Client: The target is a DUF4303 domain-containing protein from Pseudomonas, with this sequence: MVVFDAAEFHRRVVAASRQAIAKFIMQMPESEVCGFALYSDSDATSLSASFNCKTHLAKMQAEFPEDPVYFKWSPGEWSHEGFGEEFFTDISEDMRRSCQSVPEGPDFKQYRDAVFGLCVDALKELRQTELAGAIFAFSVTDSLDPETEIHWIRDINCPSQAAEFERWIVQQ

The starting minibinder is: NRRKMLIMRIEKLENILKNKGGIMSESQKDFYENLIKFFKDLLVEYIIAHRKGDDDALDEIMRRMR

In silico complex, binder last:
């Protein structure tokens, strides 16, 4: 995409995420936060955040003891999905316009993969300064192959956290 | 348990739209509406697979819930 400014998109995602995190920890002790994620659809038309808290994770793992790792690493199951949505409104509208301007096929796949890569890069940057001890994830709803998901989780998180996810997902 | 998980997921997403729809862009609304439809369809698939005792289909549904 000729008009897509990757550096500006990255900066906007980081800034919006920092605003969402700042708002969240005003109402929730930072030590309670055990997960932060960005997520999008398979066409990269919007961006949302999700937060998880230790109390919620423990509750879900107790209620559904069959697969505790699923609840740890699935942002759709987290305590505060969609928190801070207002900070992503302009980003999401620009993503929609960009999605509509790119022809279907290889060019669209290249655009989508670039957007997802920039979101992963934003999470890598955020992890350096935000929410110490939490896991960080980028998730694509409805269609994400396990190999890509493993790569992103390994790229964002420390090796011990990533190894937990890797061991679990290959057994699925 | 998976029927309960799917119902809880649908209710959570419907509540997000209800509570935050006023501050969402059109693309954000479309995202949540499409996701609700996806999980409602998946719930129907679950009910059918469960009735037939189709364990492979039930396992596939668990992967798609992520």
């Amino acid at each position: 995409m000729v008009v897509f400014d990757a550096a500006e998109f990255h900066r906007r995602v980081v800034a919006a995420s920092r605003q969402a995190i700042a708002k969240f920890i005003m109402q929730m002790p930072e030590s309670e936060v055990c997960g932060f994620a960005l997520y999008s659809d398979s066409d990269a038309t919007s961006l949302s955040a999700s937060f998880n808290c230790k109390t919620h994770l423990a509750k879900m793992q107790a209620e559904f003891p069959e697969d505790p790792v699923y609840f740890k690493w699935s942002p759709g199951e987290w305590s505060h999905e969609g928190f801070g949505e207002e900070f992503f409104t302009d980003i999401s509208e620009d993503m929609r316009r960009s999605c509509q301007s790119v022809p279907e096929g290889p060019d669209f796949k290249q655009y989508r993969d670039a957007v997802f890569g920039l979101c992963v890069d934003a999470l890598k940057e955020l992890r350096q300064t935000e929410l110490a001890g939490a896991i960080f994830a980028f998730s694509v709803t409805d269609s994400l192959d396990p190999e890509t998901e493993i790569h992103w989780i390994r790229d964002i998180n420390c090796p011990s956290q990533a190894a937990e996810f890797e061991r679990w997902i290959v057994q699925q | 348990n998976r029927r309960k998980m799917l119902i809880m997921r649908i209710e959570k997403l419907e509540n997000i739209l209800k509570n935050k729809g006023g501050i969402m862009s059109e693309s954000q609304k479309d995202f949540y509406e499409n996701l609700i439809k996806f999980f409602k369809d998946l719930l129907v698939e679950y009910i059918i697979a469960h009735r037939k005792g189709d364990d492979d289909a039930l396992d596939e549904i668990m992967r798609r819930m992520r």

Consultant: Every structure and binding outcome here is a prediction, with no measured affinity behind it.

Client: What does R9Y/K12M/F38Y do to the binder?

Consultant: It is predicted to be very harmful. In the binder's first helix, Arg9 and Lys12 form salt bridges with target Glu81 and hydrogen bonds to the Gly76 backbone, and Lys12 also bonds to the Trp78 backbone. Binder Phe38, in the second helix, rests against target Asp142. The mutant has no reliable placement, but removing positive charge beside Glu81 is a plausible cause. The starting sequence remains the working design.

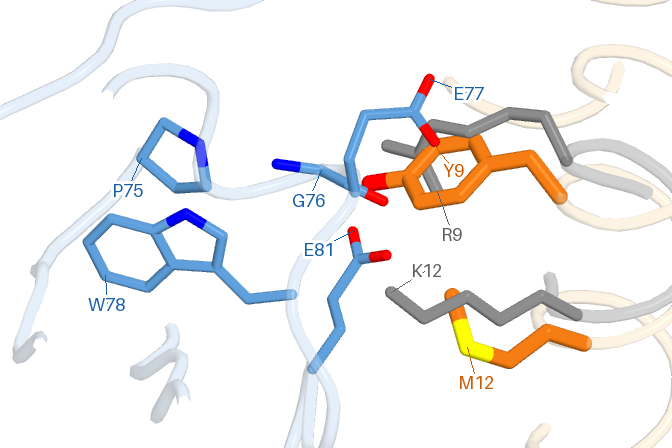
K12M and R9Y overlaid on the earlier pose near target Gly76, Trp78 and Glu81, with old side chains gray, new ones orange and target residues blue. These views use one predicted model apiece and draw its polar contacts as dashes; the text follows the consensus of the predictions, so the two can differ.

Client: What about K12E/I23Y/R66N?

Consultant: This ranks far lower, and its position on the target is uncertain. Binder Glu12 would bring a negative charge up to target Glu81, while Asn66 cannot replace the salt bridge from the binder's terminal Arg66 to target Glu149. Binder Ile23, which lies against target Glu86, also becomes bulkier. Any of these could contribute.

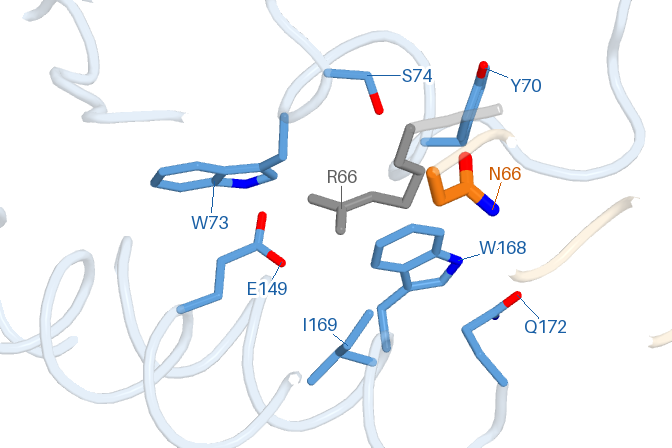
R66N overlaid on the earlier pose near target Tyr70, Glu149 and Trp168.

Client: How does K20N/L35E fare?

Consultant: The pair is predicted to stabilize the complex and becomes the working design. In the second helix, binder Glu35 keeps the contact Leu35 makes with target Thr141 and adds a hydrogen bond. Binder Asn20 gives up the lysine's bond to the target Gly82 backbone, and elsewhere a salt bridge appears between binder Arg64 and target Asp142. A polar partner probably suits the threonine's hydroxyl, though neither mutation is tested alone.

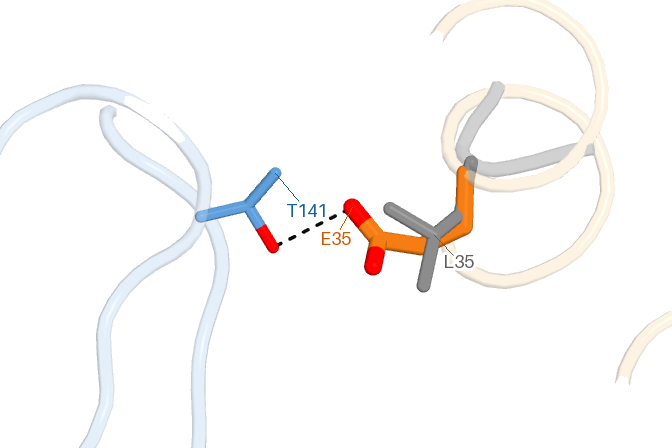
L35E beside target Thr141.

Client: And E26R/R63E on that background?

Consultant: They are predicted to destabilize the complex severely, leaving no dependable pose. Binder Glu26 bonds to target Glu93 through its backbone, which arginine could also do, and binder Arg63 only grazes target Leu144. These contacts do not explain so large a drop.

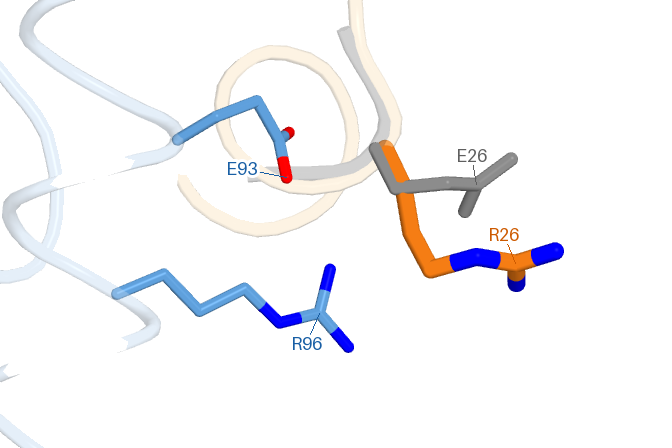
E26R overlaid on the earlier pose near target Glu93 and Arg96.

Client: What happens with S27V/R66A?

Consultant: The mutant ranks much lower and cannot be placed with confidence. Binder Ser27, early in the second helix, sits against target Ser92 and Arg96 and bonds to the Thr45 and Ser92 backbones. Branched valine may crowd that spot. Alanine at binder position 66 could neither pair with target Glu149 nor cover Tyr70, Trp168 and Ile169 as arginine does.

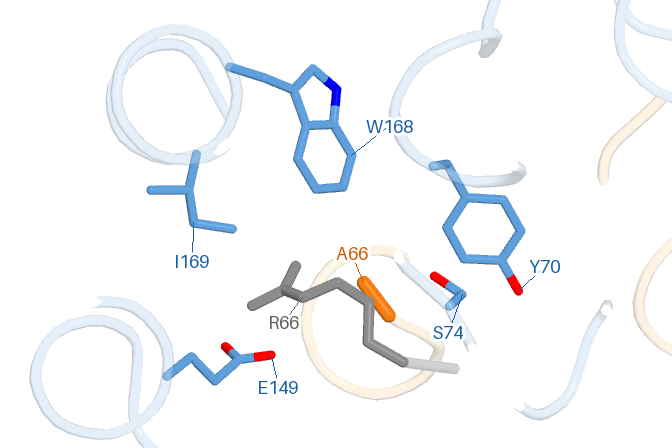
R66A overlaid on the earlier pose near target Tyr70, Glu149, Trp168 and Ile169.

Client: What comes of R2E/K4R?

Consultant: The predicted effect is strongly harmful, with no trustworthy pose. At the start of the first helix, binder Arg2 pairs with target Asp67, and binder Lys4 with target Glu63. K4R preserves the charge, whereas R2E turns attraction into likely repulsion, making it the stronger suspect.

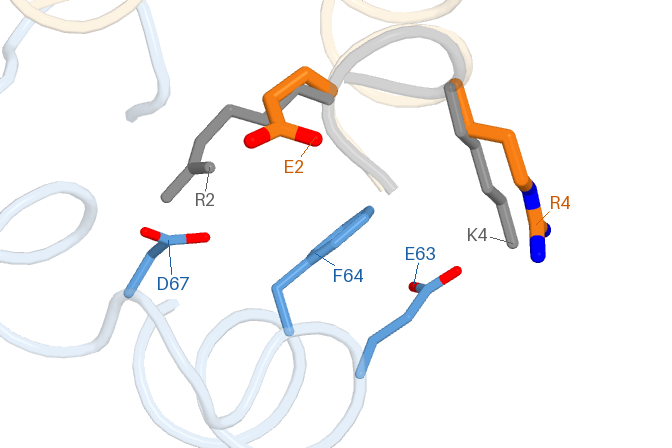
K4R and R2E overlaid on the earlier pose near target Glu63, Phe64 and Asp67.

Client: How about M5F/M65V?

Consultant: That ranks far below the working design. Binder Met5 nestles among target Phe64, Tyr70 and Phe71, but Phe5 reaches only Tyr70. Binder Val65, in the third helix, loses the methionine's contact with Tyr70, and binder Lys4 and Met8 come away from Phe64. Flexible methionine may fit this aromatic patch better than a rigid ring or a short branch.

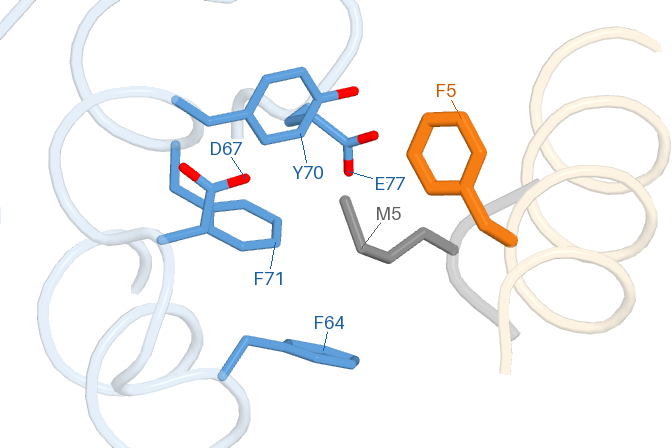
M5F among target Phe64, Tyr70 and Phe71.

Client: What is the prediction for N1L/R9T/Y32L?

Consultant: Marked destabilization, with the binder's placement unresolved. Binder Asn1 merely brushes target Phe64, so the other mutations look more important. Binder Thr9 lacks the arginine's charge and reach toward target Glu81 and Gly76. Binder Leu32 has neither the ring that Tyr32 lays against target Glu85 nor the hydroxyl for its bonds to Tyr39, Ser48 and Glu85.

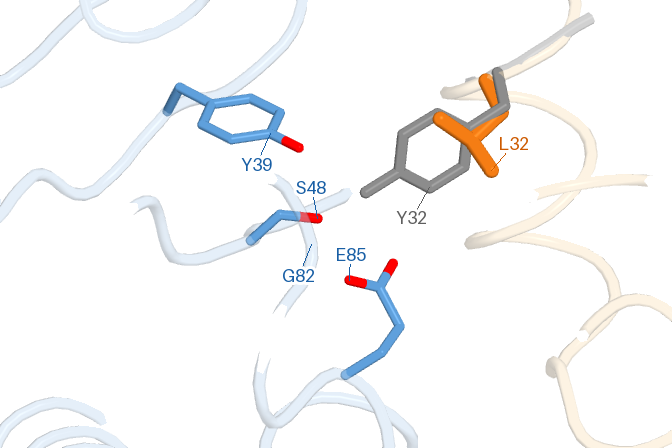
Y32L overlaid on the earlier pose near target Tyr39, Ser48 and Glu85.

Client: Where does R2M/I23E rank?

Consultant: Far lower, again without a credible pose. Binder Met2 cannot form the salt bridge to target Asp67, and binder Glu23 would set an acid against target Glu86 in place of isoleucine. Both changes look electrostatically unfavorable, and their shares cannot be separated.

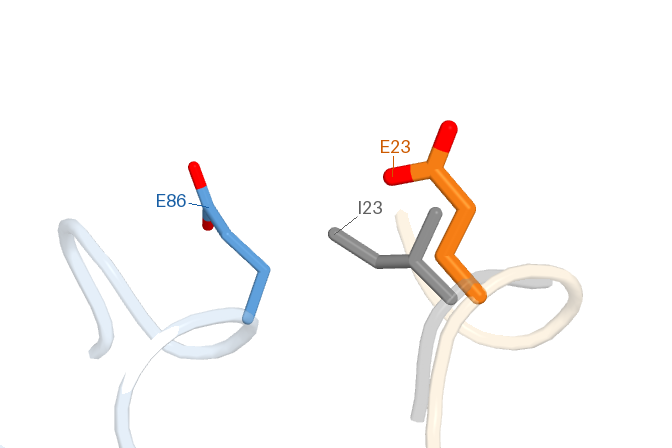
I23E overlaid on the earlier pose beside target Glu86.

Client: What do you make of S27A/Y32F/M62R?

Consultant: It is predicted to be helpful, so it becomes the working design, retaining K20N/L35E. Binder Ala27 loses the serine's side-chain bonds but fits against target Ser92, Glu93 and Arg96, keeping its backbone bond to Glu93. Binder Phe32 likewise gives up hydrogen bonds while its ring lies against target Tyr39 and Glu85. Binder Arg62 only skims target Gln172, and binder Phe31 gains contact with target Ser46.

No single mutation can take the credit, but both hydroxyls appear dispensable. Set beside the valine and leucine mutants, this suggests that small size matters at 27 and a ring at 32.

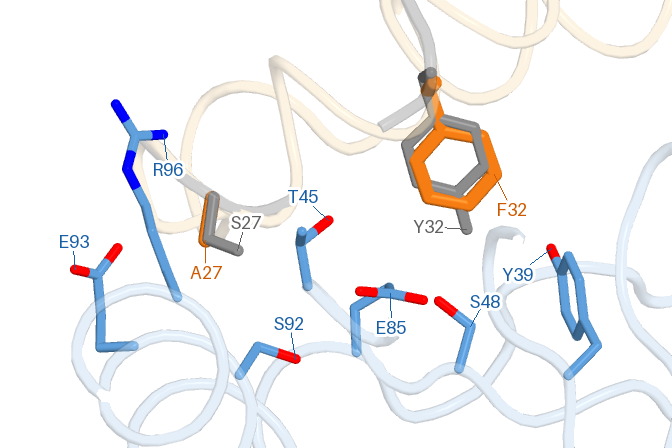
S27A and Y32F near target Tyr39, Glu85, Ser92, Glu93 and Arg96.

Client: Does N1D/N20Q change anything?

Consultant: It is predicted to be harmless, with no real gain, so the working design stands. Binder Asp1 stays at the fringe of target Phe64 and Glu66. Binder Gln20 restores a hydrogen bond to the target Gly82 backbone, while binder Phe32 loses touch with target Tyr39. An added hydrogen bond need not improve the whole.

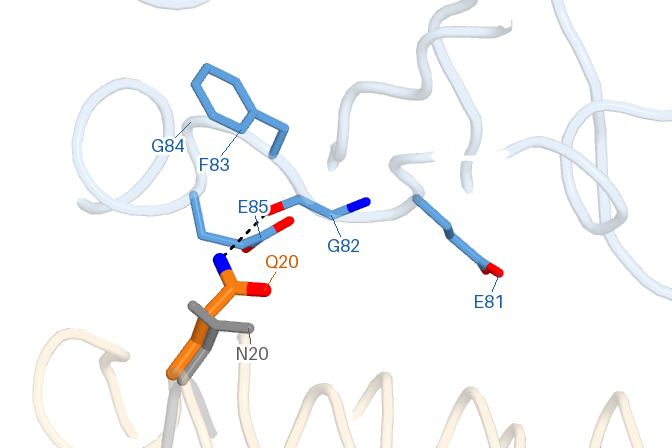
N20Q near target Glu81 and Gly82.

Client: And K12L/E26D?

Consultant: This ranks much lower, and no pose is well supported. Leucine at binder position 12 cannot bond to the target Gly76 and Trp78 backbones or pair with Glu81. Binder Asp26 keeps both its charge and the backbone that bonds to target Glu93, so the lost lysine seems the likelier cause.

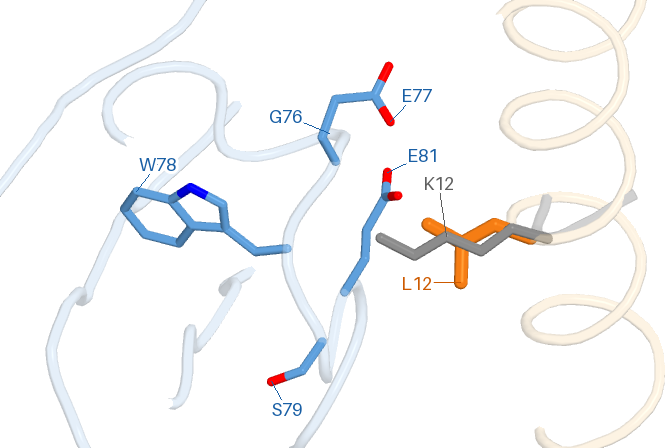
K12L overlaid on the earlier pose near target Gly76, Trp78 and Glu81.

Client: What about N1D/K4R?

Consultant: It ranks about level with the working design, which stays. Binder Arg4 preserves the salt bridge to target Glu63 and the contact with Phe64, and binder Asp1 remains peripheral. Either basic residue seems acceptable at position 4, strengthening the suspicion that R2E drives the drop in R2E/K4R.

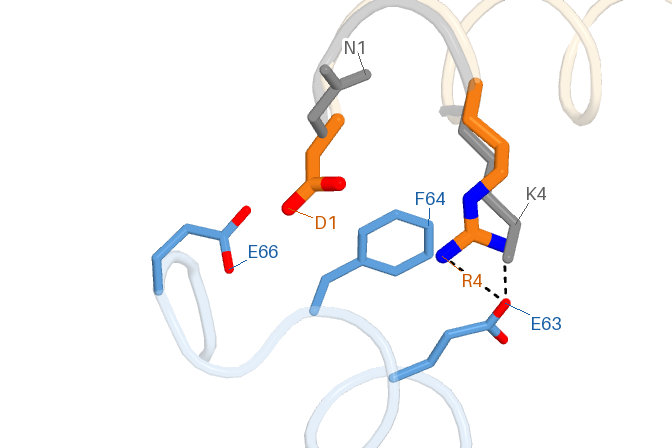
K4R and N1D near target Glu63, Phe64 and Glu66.

Client: How does K12R/R64Q come out?

Consultant: It is predicted to destabilize the complex greatly. Binder Arg12 still bonds to the target Gly76 backbone, but loses Trp78 and pairs with Glu77 instead of Glu81. Binder Gln64 drops the salt bridge to target Asp142, and binder Phe38 leaves Thr141 and Asp142. Charge alone may not suffice at position 12, although the loss at 64 could also account for the result.

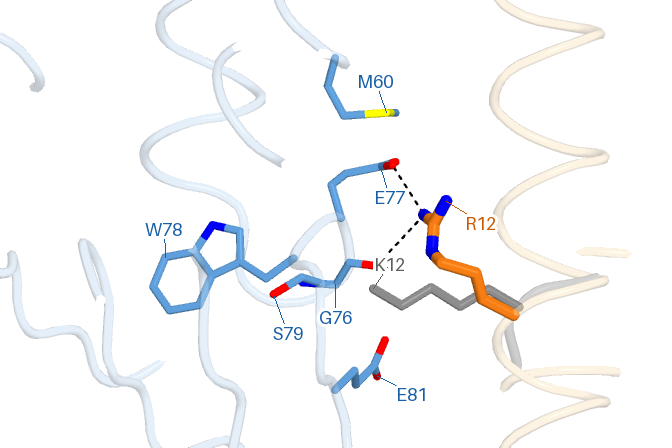
K12R near target Gly76, Glu77, Trp78 and Glu81.

Client: What does Q28L/R66F give?

Consultant: A lower ranking, though the drop is not severe. Binder Gln28 hydrogen-bonds to target Glu85 and Thr89, while Leu28 simply leans on Glu85. Nearby, binder Ser25 shifts from target Glu93 to Glu85. Binder Phe66 spreads over target aromatics, including Tyr70, Trp73, Phe165 and Trp168, but forfeits the salt bridge to Glu149. The broader nonpolar contact apparently does not repay the lost polar interactions.

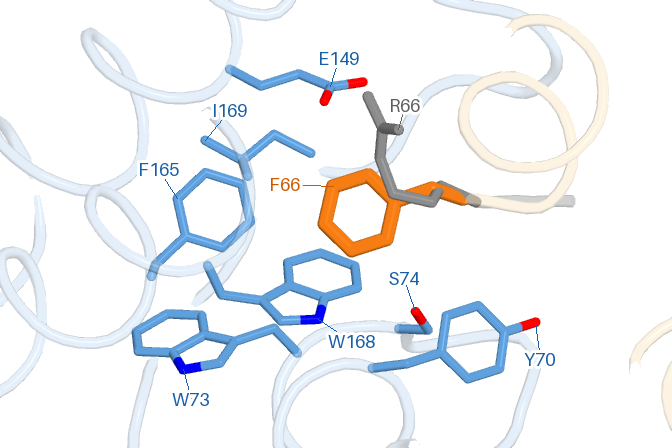
R66F among target Tyr70, Trp73, Glu149, Phe165 and Trp168.

Client: How about M5L/K12L/F38L?

Consultant: That is predicted to be very harmful, and the binder has no settled placement. Binder Leu12 again removes the lysine's polar links. Binder Leu5 may fit target Phe64, Tyr70 and Phe71 less well, and Leu38 offers less surface to target Thr141 and Asp142. Since K12L also appears in another much lower-ranked mutant, those other leucines cannot be judged separately.

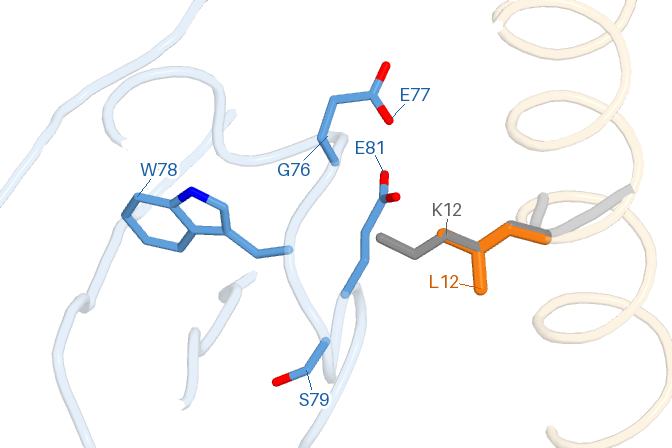
K12L overlaid on the earlier pose beside target Gly76, Trp78 and Glu81.

Client: What happens with E26I/F31L/F38Y?

Consultant: The ranking falls sharply. Binder Phe31 covers target Tyr39, Ser40, Asp41 and Ser46, whereas Leu31 reaches only Tyr39 and Ser40. Binder Tyr38 keeps no lasting contact with the target. Binder Ile26 hardly meets target Glu93, and its neighbors Ser25 and Ala27 lose their bonds to it too. The second helix seems less well seated along its length.

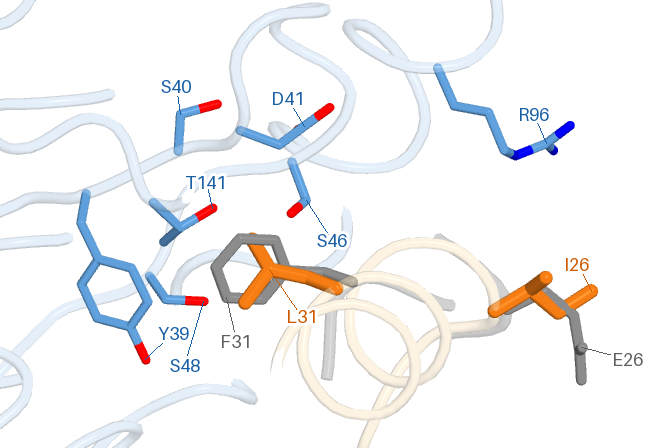
F31L and E26I near target Tyr39, Ser40, Asp41, Ser46 and Arg96.

Client: And I23V/R64E?

Consultant: A large destabilization is predicted. Binder Val23 trades the isoleucine's contact with target Glu86 for a backbone bond to Thr89, while binder Ser25, Glu26 and Ala27 lose their bonds to target Glu93. Binder Glu64 loses the salt bridge to target Asp142 and may be repelled by it. Either a shifted loop or the reversed charge could be responsible.

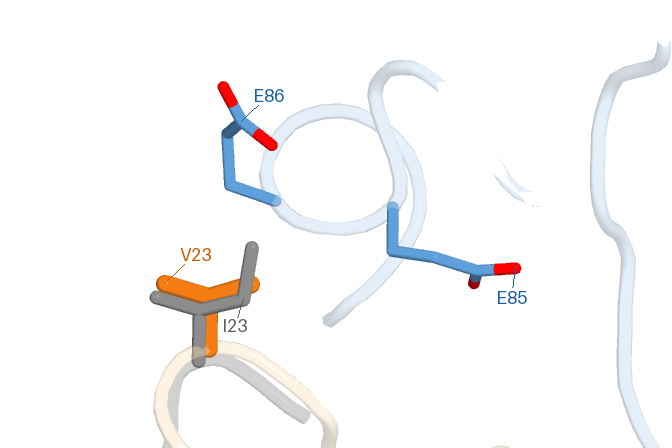
I23V near target Glu85 and Glu86.

Client: Which design comes out best overall?

Consultant: The working design carrying K20N/S27A/Y32F/L35E/M62R. It ranks far higher than the start and has a confidently predicted interface. Its sequence is: NRRKMLIMRIEKLENILKNNGGIMSEAQKDFFENEIKFFKDLLVEYIIAHRKGDDDALDEIRRRMR

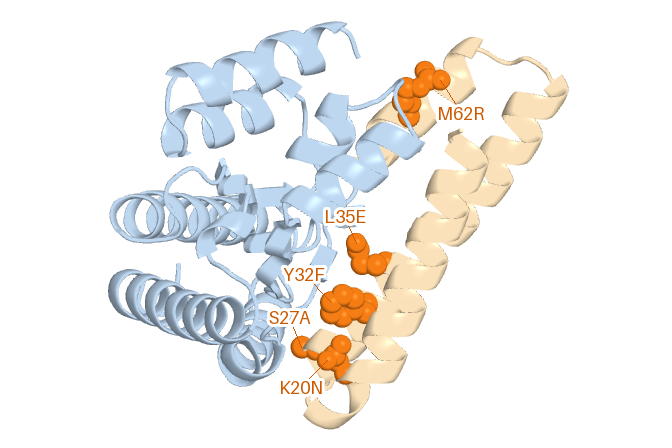
The final complex, with the target pale blue, the binder pale orange and side chains that differ from the start as orange spheres.

Client: So what does this target want from a binder?

Consultant: The predictions favor positive side chains matched to its acids: binder Arg2 with target Asp67, lysine or arginine at 4 with Glu63, Lys12 with Glu81, Arg64 with Asp142, and Arg66 with Glu149. Binder Arg9 and Lys12 also supply hydrogen bonds to the target backbone around Gly76.

For nonpolar contact, they favor binder methionines at 5, 8 and 65 on the target's patch around Phe64 and Tyr70, Ile23 against Glu86, Phe31 and Phe32 by Tyr39, and Phe38 by Thr141 and Asp142. Binder position 27 is best kept small, close to target Glu93, with polar Gln28 facing Glu85 and Thr89, and Glu35 facing Thr141. Binder positions 1 and 20 look tolerant.

They argue against replacing Lys12, neutralizing or reversing the paired charges, swapping rings for leucine, and disturbing binder residues 23 to 27. Because every mutant combines mutations, these preferences for individual positions remain inferences.